Our target is a protein from Chloroflexus that contains a PatA-like N-terminal domain, and the sequence we use may be only part of it. The site is a mostly helical surface, with arginines, an acidic patch and a greasy stretch near the C-terminus.

Here is the target: MALHGTLQQASLRELIDLAVYSSLTGSLDITGERSGRIYFLNGQIYHIECDGQIGSEALGLLLNVQDGTFNVTSGARSEHQSVWGDHESIIRNAERTALRWRRLWHHVPSLNLIPVLVVSEDEAKRQTSVALHVLIEAIDGRKRLNDLATELRWSAMDVVEGVVQLITQRLVQLEHAQPVHREPTPASSPRPTPSVMSSIDRLLAILRS

And here is our starting minibinder, 79 residues long: MKTDEELDNEIFQVKPEIYYLAGLILAGDDRPETGEELIRLVQKAFELFKELGVENSGSYDPSHEMVSEALEYYREMNQ

Modelled complex:
């Protein structure tokens, strides 16, 4: 039986709990302010996609969708894995990410926005710590926030946090994306890979050796 | 006792410094103090994540691909 409805009828958290309880193998598809998918294998979340993000960041974005619809697609599978661990840890991480996104959204309502320097690059550098200079250098008035994260190899949230600091200092403003420069195709997207979790394991192994 | 918001802010204040030091190492900085400071900040971020109870989180992960690569390079050069 197909299951669908609105997020006013059932919250995303309730739908996830239902998918876990019913041992869903498939996806929970969300369409709304942001659109994405949550993949389950026998009730276990293993992959999430939203707006070019994956894993906990994607789930945090989806948790903030207020007006949307959902659809359960039984049997849907992804070849990717982007979260690991027990259900409670995955949800707790995503809820904290959602809270942080919610605070940042007041300044940055979309990852498709384009930061633009409103002073010279040299002036911006003089007013900021050296740690933000690489972000300032990458701002060219053409790259979206998503594109900056990929180019700099930073998480999207860290890019947004840095840009919010620059906006607060009146060094940057945000503009809308150009129609000709839209999201890359999924096949060619330089998205974060499932190795994010394996990167933690690799780092811990490095630090212990 | 720090609130969750205070811990989040500390983590996001440290993250650009982590990226900066990782970038220096990948660009050829071979000074031991650069690698030692990167390790210190990554360990600090892990301890902050532990206080939040959000171990193994992607967005809170100090070992983002760039950082892991820099640390592997540092280890190879100094161990």
């Amino acid at each position: 039986m197909a299951l669908h409805g609105t997020l006013q009828q059932a919250s995303l958290r309730e739908l996830i709990d239902l998918a876990v309880y019913s041992s869903l193998t498939g996806s929970l598809d969300i369409t709304g302010e942001r659109s994405g998918r949550i993949y389950f294998l026998n009730g276990q979340i293993y992959h999430i996609e939203c707006d070019g993000q994956i894993g906990s960041e994607a789930l945090g974005l989806l948790l903030n969708v207020q007006d949307g619809t959902f659809n359960v697609t039984s049997g849907a599978r992804s070849e990717h894995q982007s979260v690991w661990g027990d259900h409670e840890s995955i949800i707790r991480n995503a809820e904290r990410t959602a809270l942080r996104w919610r605070r940042l959204w007041h300044h940055v309502p979309s990852l498709n926005l384009i930061p633009v320097l409103v002073v010279s690059e040299d002036e911006a550098k003089r007013q900021t710590s050296v740690a933000l200079h690489v972000l300032i250098e990458a701002i060219d008035g053409r790259k979206r926030l998503n594109d900056l994260a990929t180019e700099l190899r930073w998480s999207a949230m860290d890019v947004v946090e840095g840009v919010v600091q620059l906006i607060t200092q009146r060094l940057v403003q945000l503009e809308h994306a150009q129609p000709v420069h839209r999201e890359p195709t999924p096949a060619s997207s330089p998205r974060p890979t499932p190795s994010v979790m394996s990167s933690i394991d690799r780092l811990l192994a490095i630090l212990r050796s | 006792m720090k609130t969750d918001e205070e811990l989040d802010n500390e983590i996001f204040q440290v993250k650009p410094e982590i990226y900066y030091l990782a970038g220096l190492i990948l660009a050829g900085d071979d000074r031991p103090e650069t690698g030692e400071e990167l390790i210190r900040l990554v360990q600090k971020a892990f301890e902050l994540f532990k206080e939040l109870g959000v171990e193994n989180s992607g967005s809170y992960d100090p070992s983002h691909e760039m950082v892991s690569e820099a640390l592997e390079y540092y280890r190879e050069m100094n161990q």

Every structure and outcome here is computed: a predicted interface decides each comparison, and nothing is measured at the bench.

At the start, the binder's first helix lies against target R100, A131, L132 and the segment from W154 to E161. Its second helix meets target I200, L203, L204 and L207, the following loop passes target R92, N93 and R96, and the third helix reaches target R153, R202 and I206. At each step, a script makes substitutions in the best design so far, which we'll call the parent.

## Step 1: G58V

Carrying G58V, the binder is predicted to bind no differently from the parent. This loop glycine only grazes target S56, whereas valine rests against target I200, a natural hydrophobic partner. But the pose shifts. Binder F46 and P62 pick up contacts, while binder V54 leaves target R96 and binder H64 leaves target R153 and W154. The gains and losses may simply cancel, and we keep the parent.

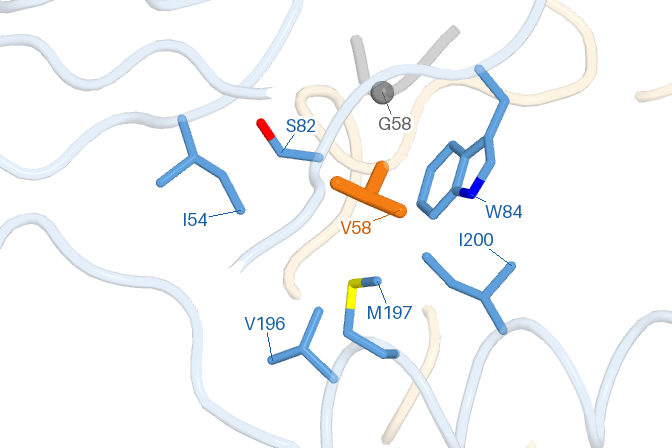
G58V near target W84, V196 and I200, with the old side chain in gray, the new one in orange and the target's residues in blue. These views use one predicted model apiece and draw its polar contacts as dashes; the discussion ignores those that don't recur across predictions.

## Step 2: Y19W

Y19W, in the binder's first helix, produces far looser predicted binding. The tyrosine lies against target W154 and D158, and hydrogen-bonds to D158 and the backbone of target S155. Tryptophan is still aromatic, but it is larger and has no hydroxyl, so it probably cannot fit those same partners. The variant has no reliable pose in which to check that idea. Tyrosine stays.

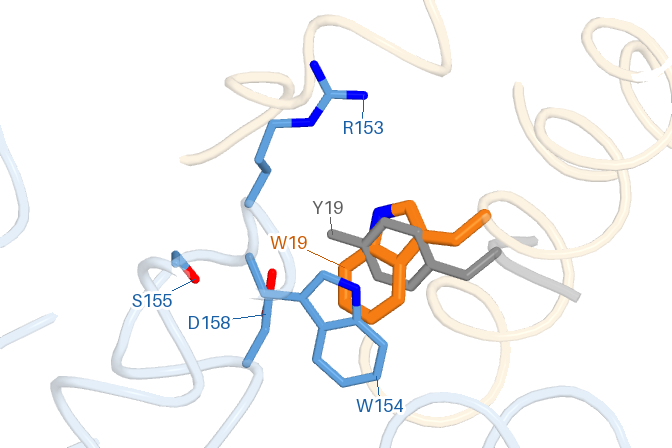
Y19W with target R153, W154, S155 and D158.

## Step 3: K15F and E65L

The variant with K15F and E65L is expected to bind the target far worse. In the parent, K15 on the first helix forms a salt bridge with target D158, and E65 on the third helix forms one with target R153. Phenylalanine and leucine offer those charges no partner, and the binder no longer finds a convincing placement. Lost charge pairing is a plausible cause, though we can't say which substitution matters more. Neither is kept.

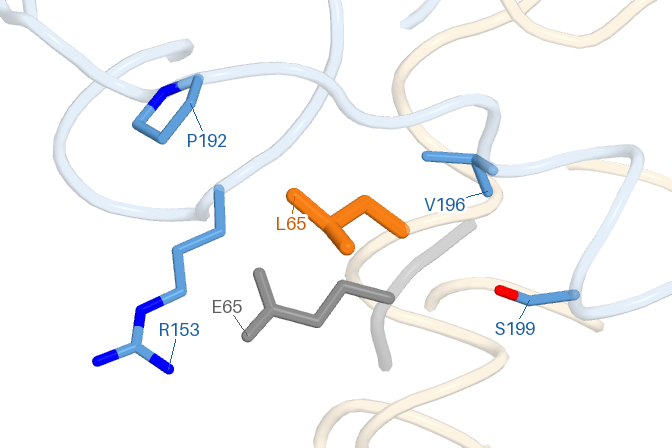
E65L with target R153, V196 and S199.

## Step 4: L52F and E69L

Upon substituting L52F and E69L, the complex is predicted to form far less readily. Binder L52, on the second helix, only brushes target R96, while binder E69, on the third, makes a salt bridge with target R153. The variant's pose is too uncertain to read. Leucine cannot supply that bridge, and phenylalanine might crowd its neighbors, so either could be responsible. The parent stands.

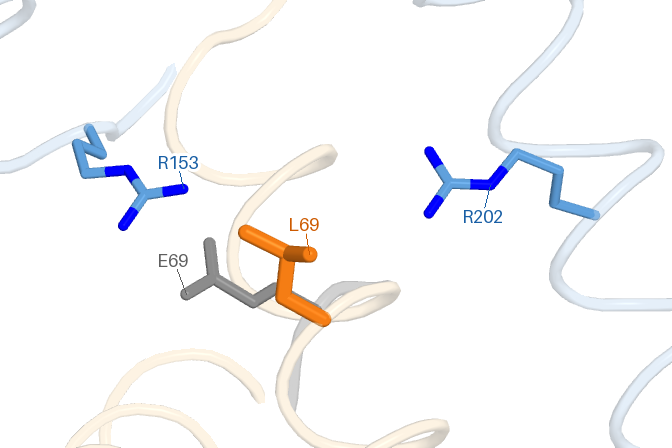
E69L near target R153 and R202, with the variant laid onto the parent's pose.

## Step 5: K15H and E65G

As long as K15H and E65G are included, the binder is expected to underperform the parent by a wide margin. Again there is no dependable pose. Histidine is shorter than lysine and mostly neutral, a poor stand-in opposite target D158. Glycine removes the acid facing target R153 and tends to loosen a helix. Very different replacements now give the same result at these positions, which suggests that at least one original side chain matters. We keep both.

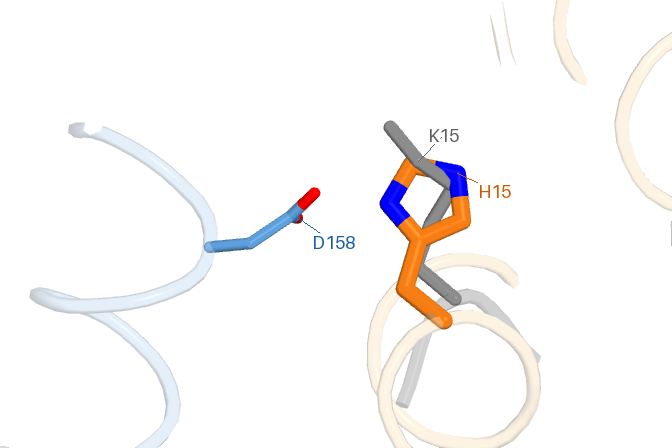
K15H beside target D158.

## Step 6: S57E

With S57E in place, predicted binding rises. The serine, in the binder's loop, simply rests against target N93, whereas glutamate hydrogen-bonds to it. A longer side chain that accepts hydrogen bonds may suit this polar region. The pose also moves: binder P16 gains target A131, and binder H64 loses its contacts with target R153 and W154. So the benefit may owe as much to repositioning as to the new bond. This variant becomes the parent.

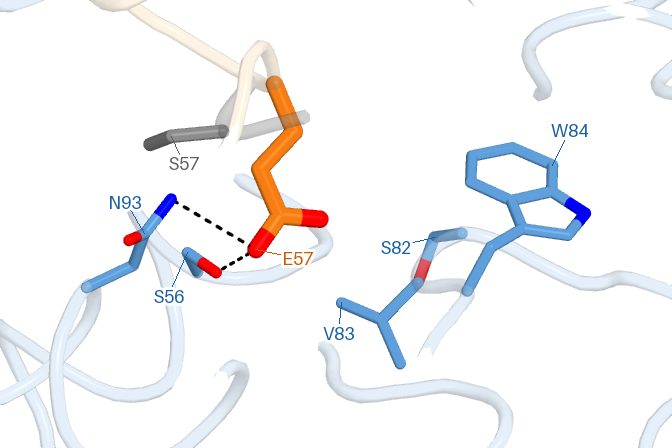
S57E among target S56, W84 and N93.

## Step 7: Y60T

Carrying Y60T, the binder is predicted to be about as strong as the parent. In the current pose, this loop tyrosine has no consistent target partner. Threonine lies against target W84, and its backbone hydrogen-bonds to the backbone of target S82. Elsewhere, binder N9 and R75 gain hydrogen bonds, but binder D8 loses its salt bridge with target R103. It looks like an even trade, and we leave the tyrosine.

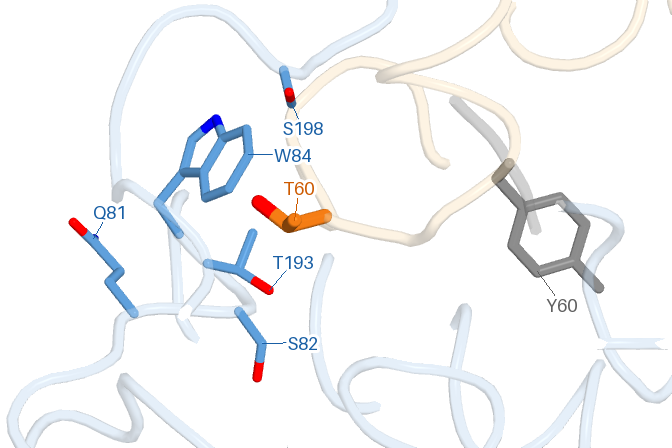
Y60T near target S82 and W84, with the parent binder laid onto the new pose.

## Step 8: F46W and S63W

F46W together with S63W produces predicted binding roughly equivalent to the parent's. On the second helix, binder F46 sits against target I200, and the tryptophan meets target D201 and L204 instead. Position 63, on the third helix, has no lasting contact before or after. Meanwhile, binder P16 comes away from target A131 and L132. The extra bulk seems to rearrange the interface without net benefit, and we take neither substitution.

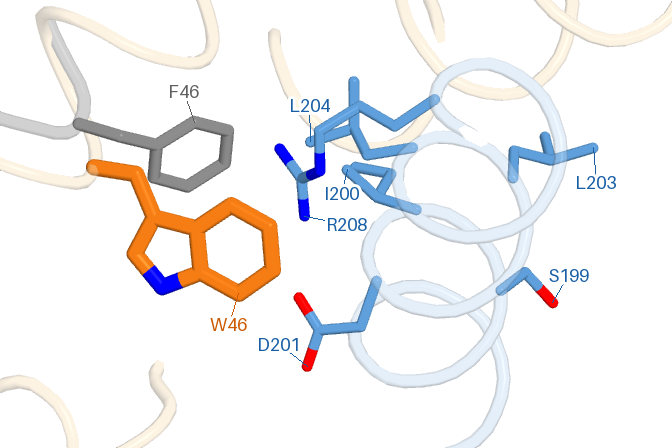
F46W with target I200, D201, L203 and L204.

## Step 9: L71V

The L71V variant is modelled as binding the target about as well as the parent. This leucine on the binder's third helix only skims target L203, and valine skims target L203, I206 and L207. Both are hydrophobic and neither is pressed into the surface, which may be why the swap matters so little. Leucine remains.

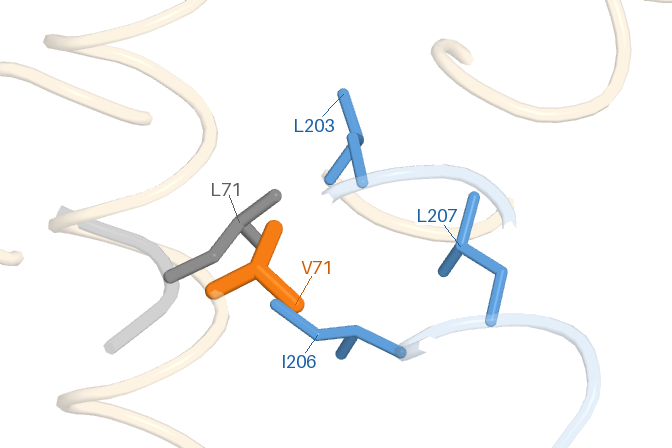
L71V facing target L203, I206 and L207.

## Step 10: M66P

Upon the M66P substitution, the complex is expected to form about as readily as before. Binder M66 leans on target R153, and so does the proline. You might worry about proline in a helix, but this position is near the start of the third helix, where it is often easier to accommodate. Methionine's particular shape seems dispensable, though we have no gain to carry forward.

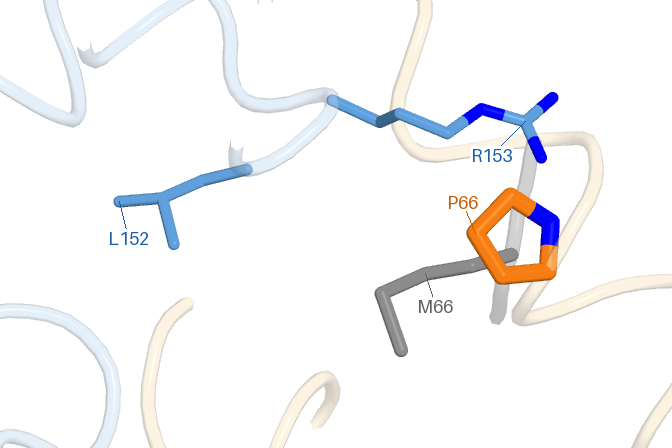
M66P beside target L152 and R153.

## Step 11: D61K

As long as D61K is included, the binder is predicted to fall far short of the parent. The aspartate, in the loop just before the third helix, has no stable target contact. Lysine reaches target W84, and the pose shifts, bringing binder I39 onto target I200 and L203, and binder F46 onto target I206. These added contacts don't explain the drop. Perhaps the aspartate helps shape the binder itself, since it often caps the start of a helix. We retain it.

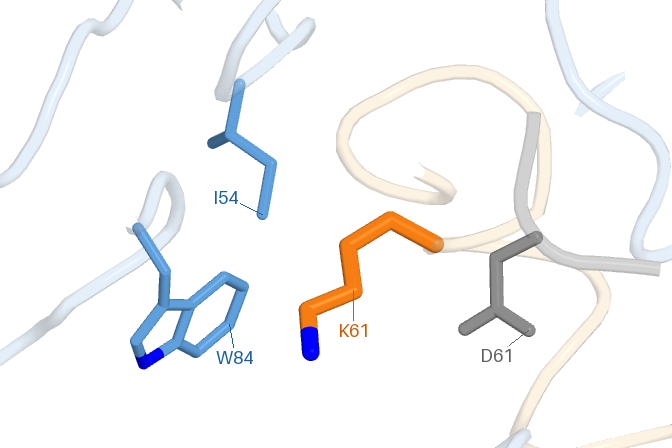
D61K near target I54 and W84, with the parent binder laid onto the new pose.

## Step 12: V54F and M66L

With V54F and M66L in place, predicted binding goes up. In the binder's loop, valine hardly reaches target N93 and R96, while phenylalanine lies against both and against target R100. An aromatic ring can suit the flat ends and long stems of arginines. At binder position 66, leucine keeps methionine's contact with target R153.

The pose adjusts too: binder E55 engages target S89 and R92, and binder D8 settles against target R103, while binder F12 leaves target D158. The contacts make phenylalanine the tempting explanation, but neither substitution is tested alone. Both go into the new parent.

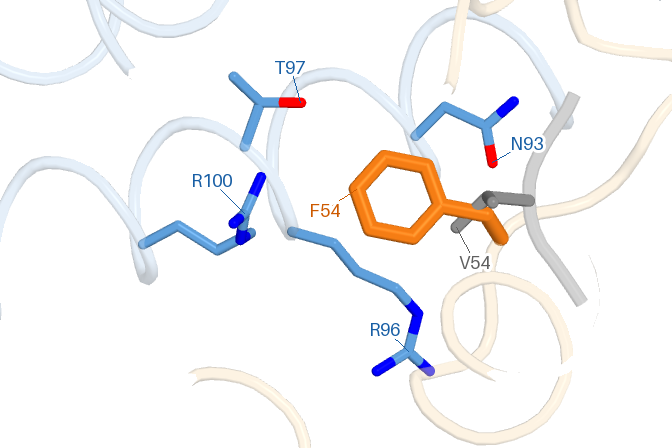
V54F with target N93, R96, T97 and R100.

## Step 13: R75G

Carrying R75G, the binder is expected to do about as well as the parent. The arginine, late in the third helix, rests on target I206. Glycine gives up that contact, and binder D8 also stops leaning on target R103. Apparently this edge of the interface contributes little. With nothing gained, arginine stays.

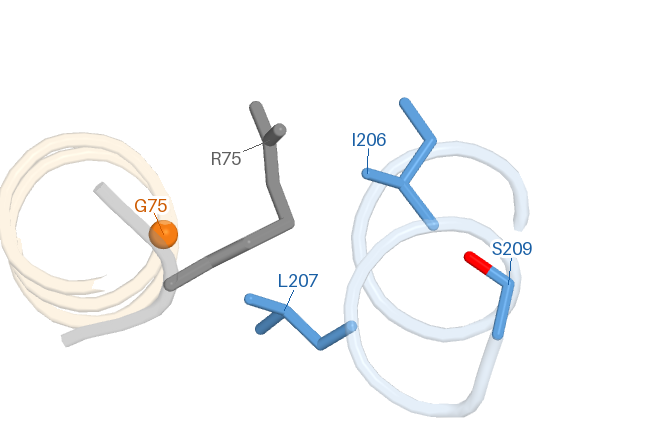
R75G near target I206, L207 and S209.

## Step 14: E55D

E55D in the binder's loop produces tighter predicted binding than the parent's. The glutamate forms a salt bridge with target R92 and hydrogen-bonds to target S89 and, through its backbone, to target N93. Aspartate keeps all of these on a shorter side chain, and rests against S89 rather than R92.

Next door, binder N56 now meets target I200 and L204, and binder S59 makes a backbone hydrogen bond with target W84. A reasonable inference is that the shorter acid lets the loop sit closer while preserving the charge pair. This becomes the parent.

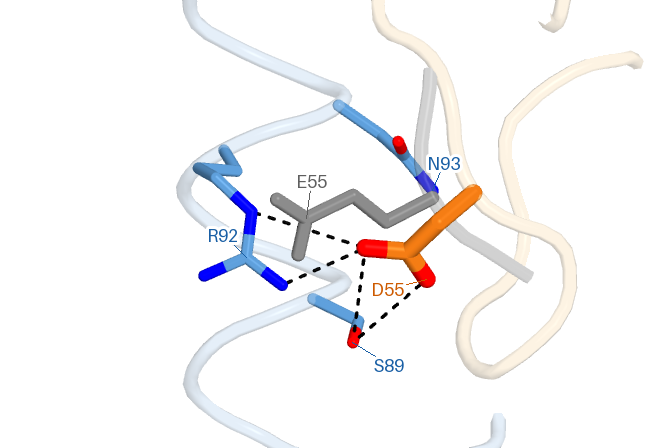
E55D with target S89, R92 and N93.

## Step 15: P16V

The P16V variant is predicted to bind the target worse. The proline, in the binder's first helix, sits on target A131 and L132. Valine keeps both and adds target W154, but the surroundings change. Binder F12 trades target M157 for D158 and G162, binder Q43 leaves target L207, and binder D8 loses its salt bridge with target R100, although binder D4 gains one with target R96. Proline may hold this helix in a shape that serves its neighbors better, and we keep it.

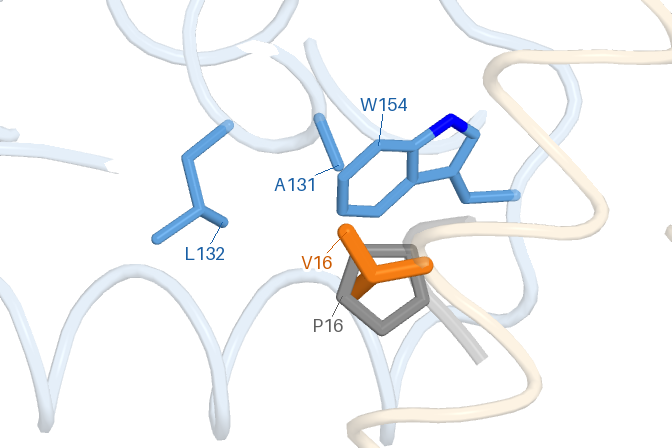
P16V against target A131, L132 and W154.

## The best design

The best design comes from step 14 and carries V54F, E55D, S57E and M66L. It is predicted to bind far better than the start, with a confidently modelled interface.

Here is its sequence: MKTDEELDNEIFQVKPEIYYLAGLILAGDDRPETGEELIRLVQKAFELFKELGFDNEGSYDPSHELVSEALEYYREMNQ

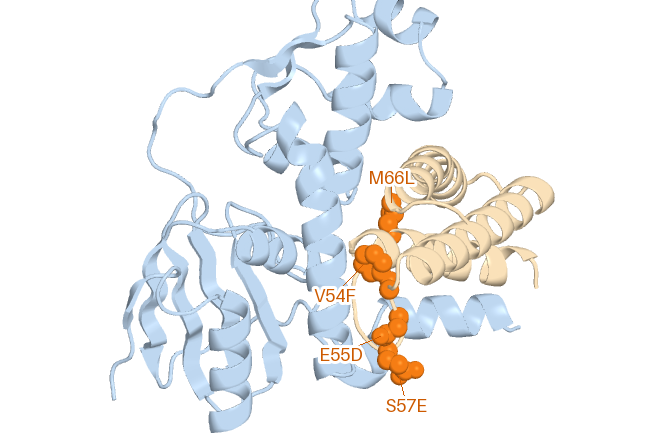
The whole final complex, with the target in pale blue, the binder in pale orange and the side chains that differ from the start as orange spheres.

## What this target wants

On the binder's first helix, the predictions favor Y19, an aromatic with a hydroxyl for target S155 and D158, and P16 against target A131 and L132. They also favor keeping the charges: binder K15 opposite target D158, and acids at binder 65 and 69 near target R153 and R202, although these are only tested in paired substitutions. Binder I39, V42 and F46 cover the target's greasy stretch from I200 to L207, where F46W, tried alongside S63W, brings no predicted gain.

The predicted gains center on the binder's loop. The favored combination has a short acid at 55 for target S89 and R92, and an aromatic at 54 against target R96 and R100, accompanied by leucine at 66. Glutamate is favored at 57, though in the final pose its contact is a backbone hydrogen bond with target D86. Binder positions 58, 60, 66, 71 and 75 tolerate the changes tried.

The predictions argue against tryptophan at binder 19, valine at 16, lysine at 61 and stripping away the salt bridges. They also caution against trusting a new contact by itself, because here it often comes with a loss somewhere else.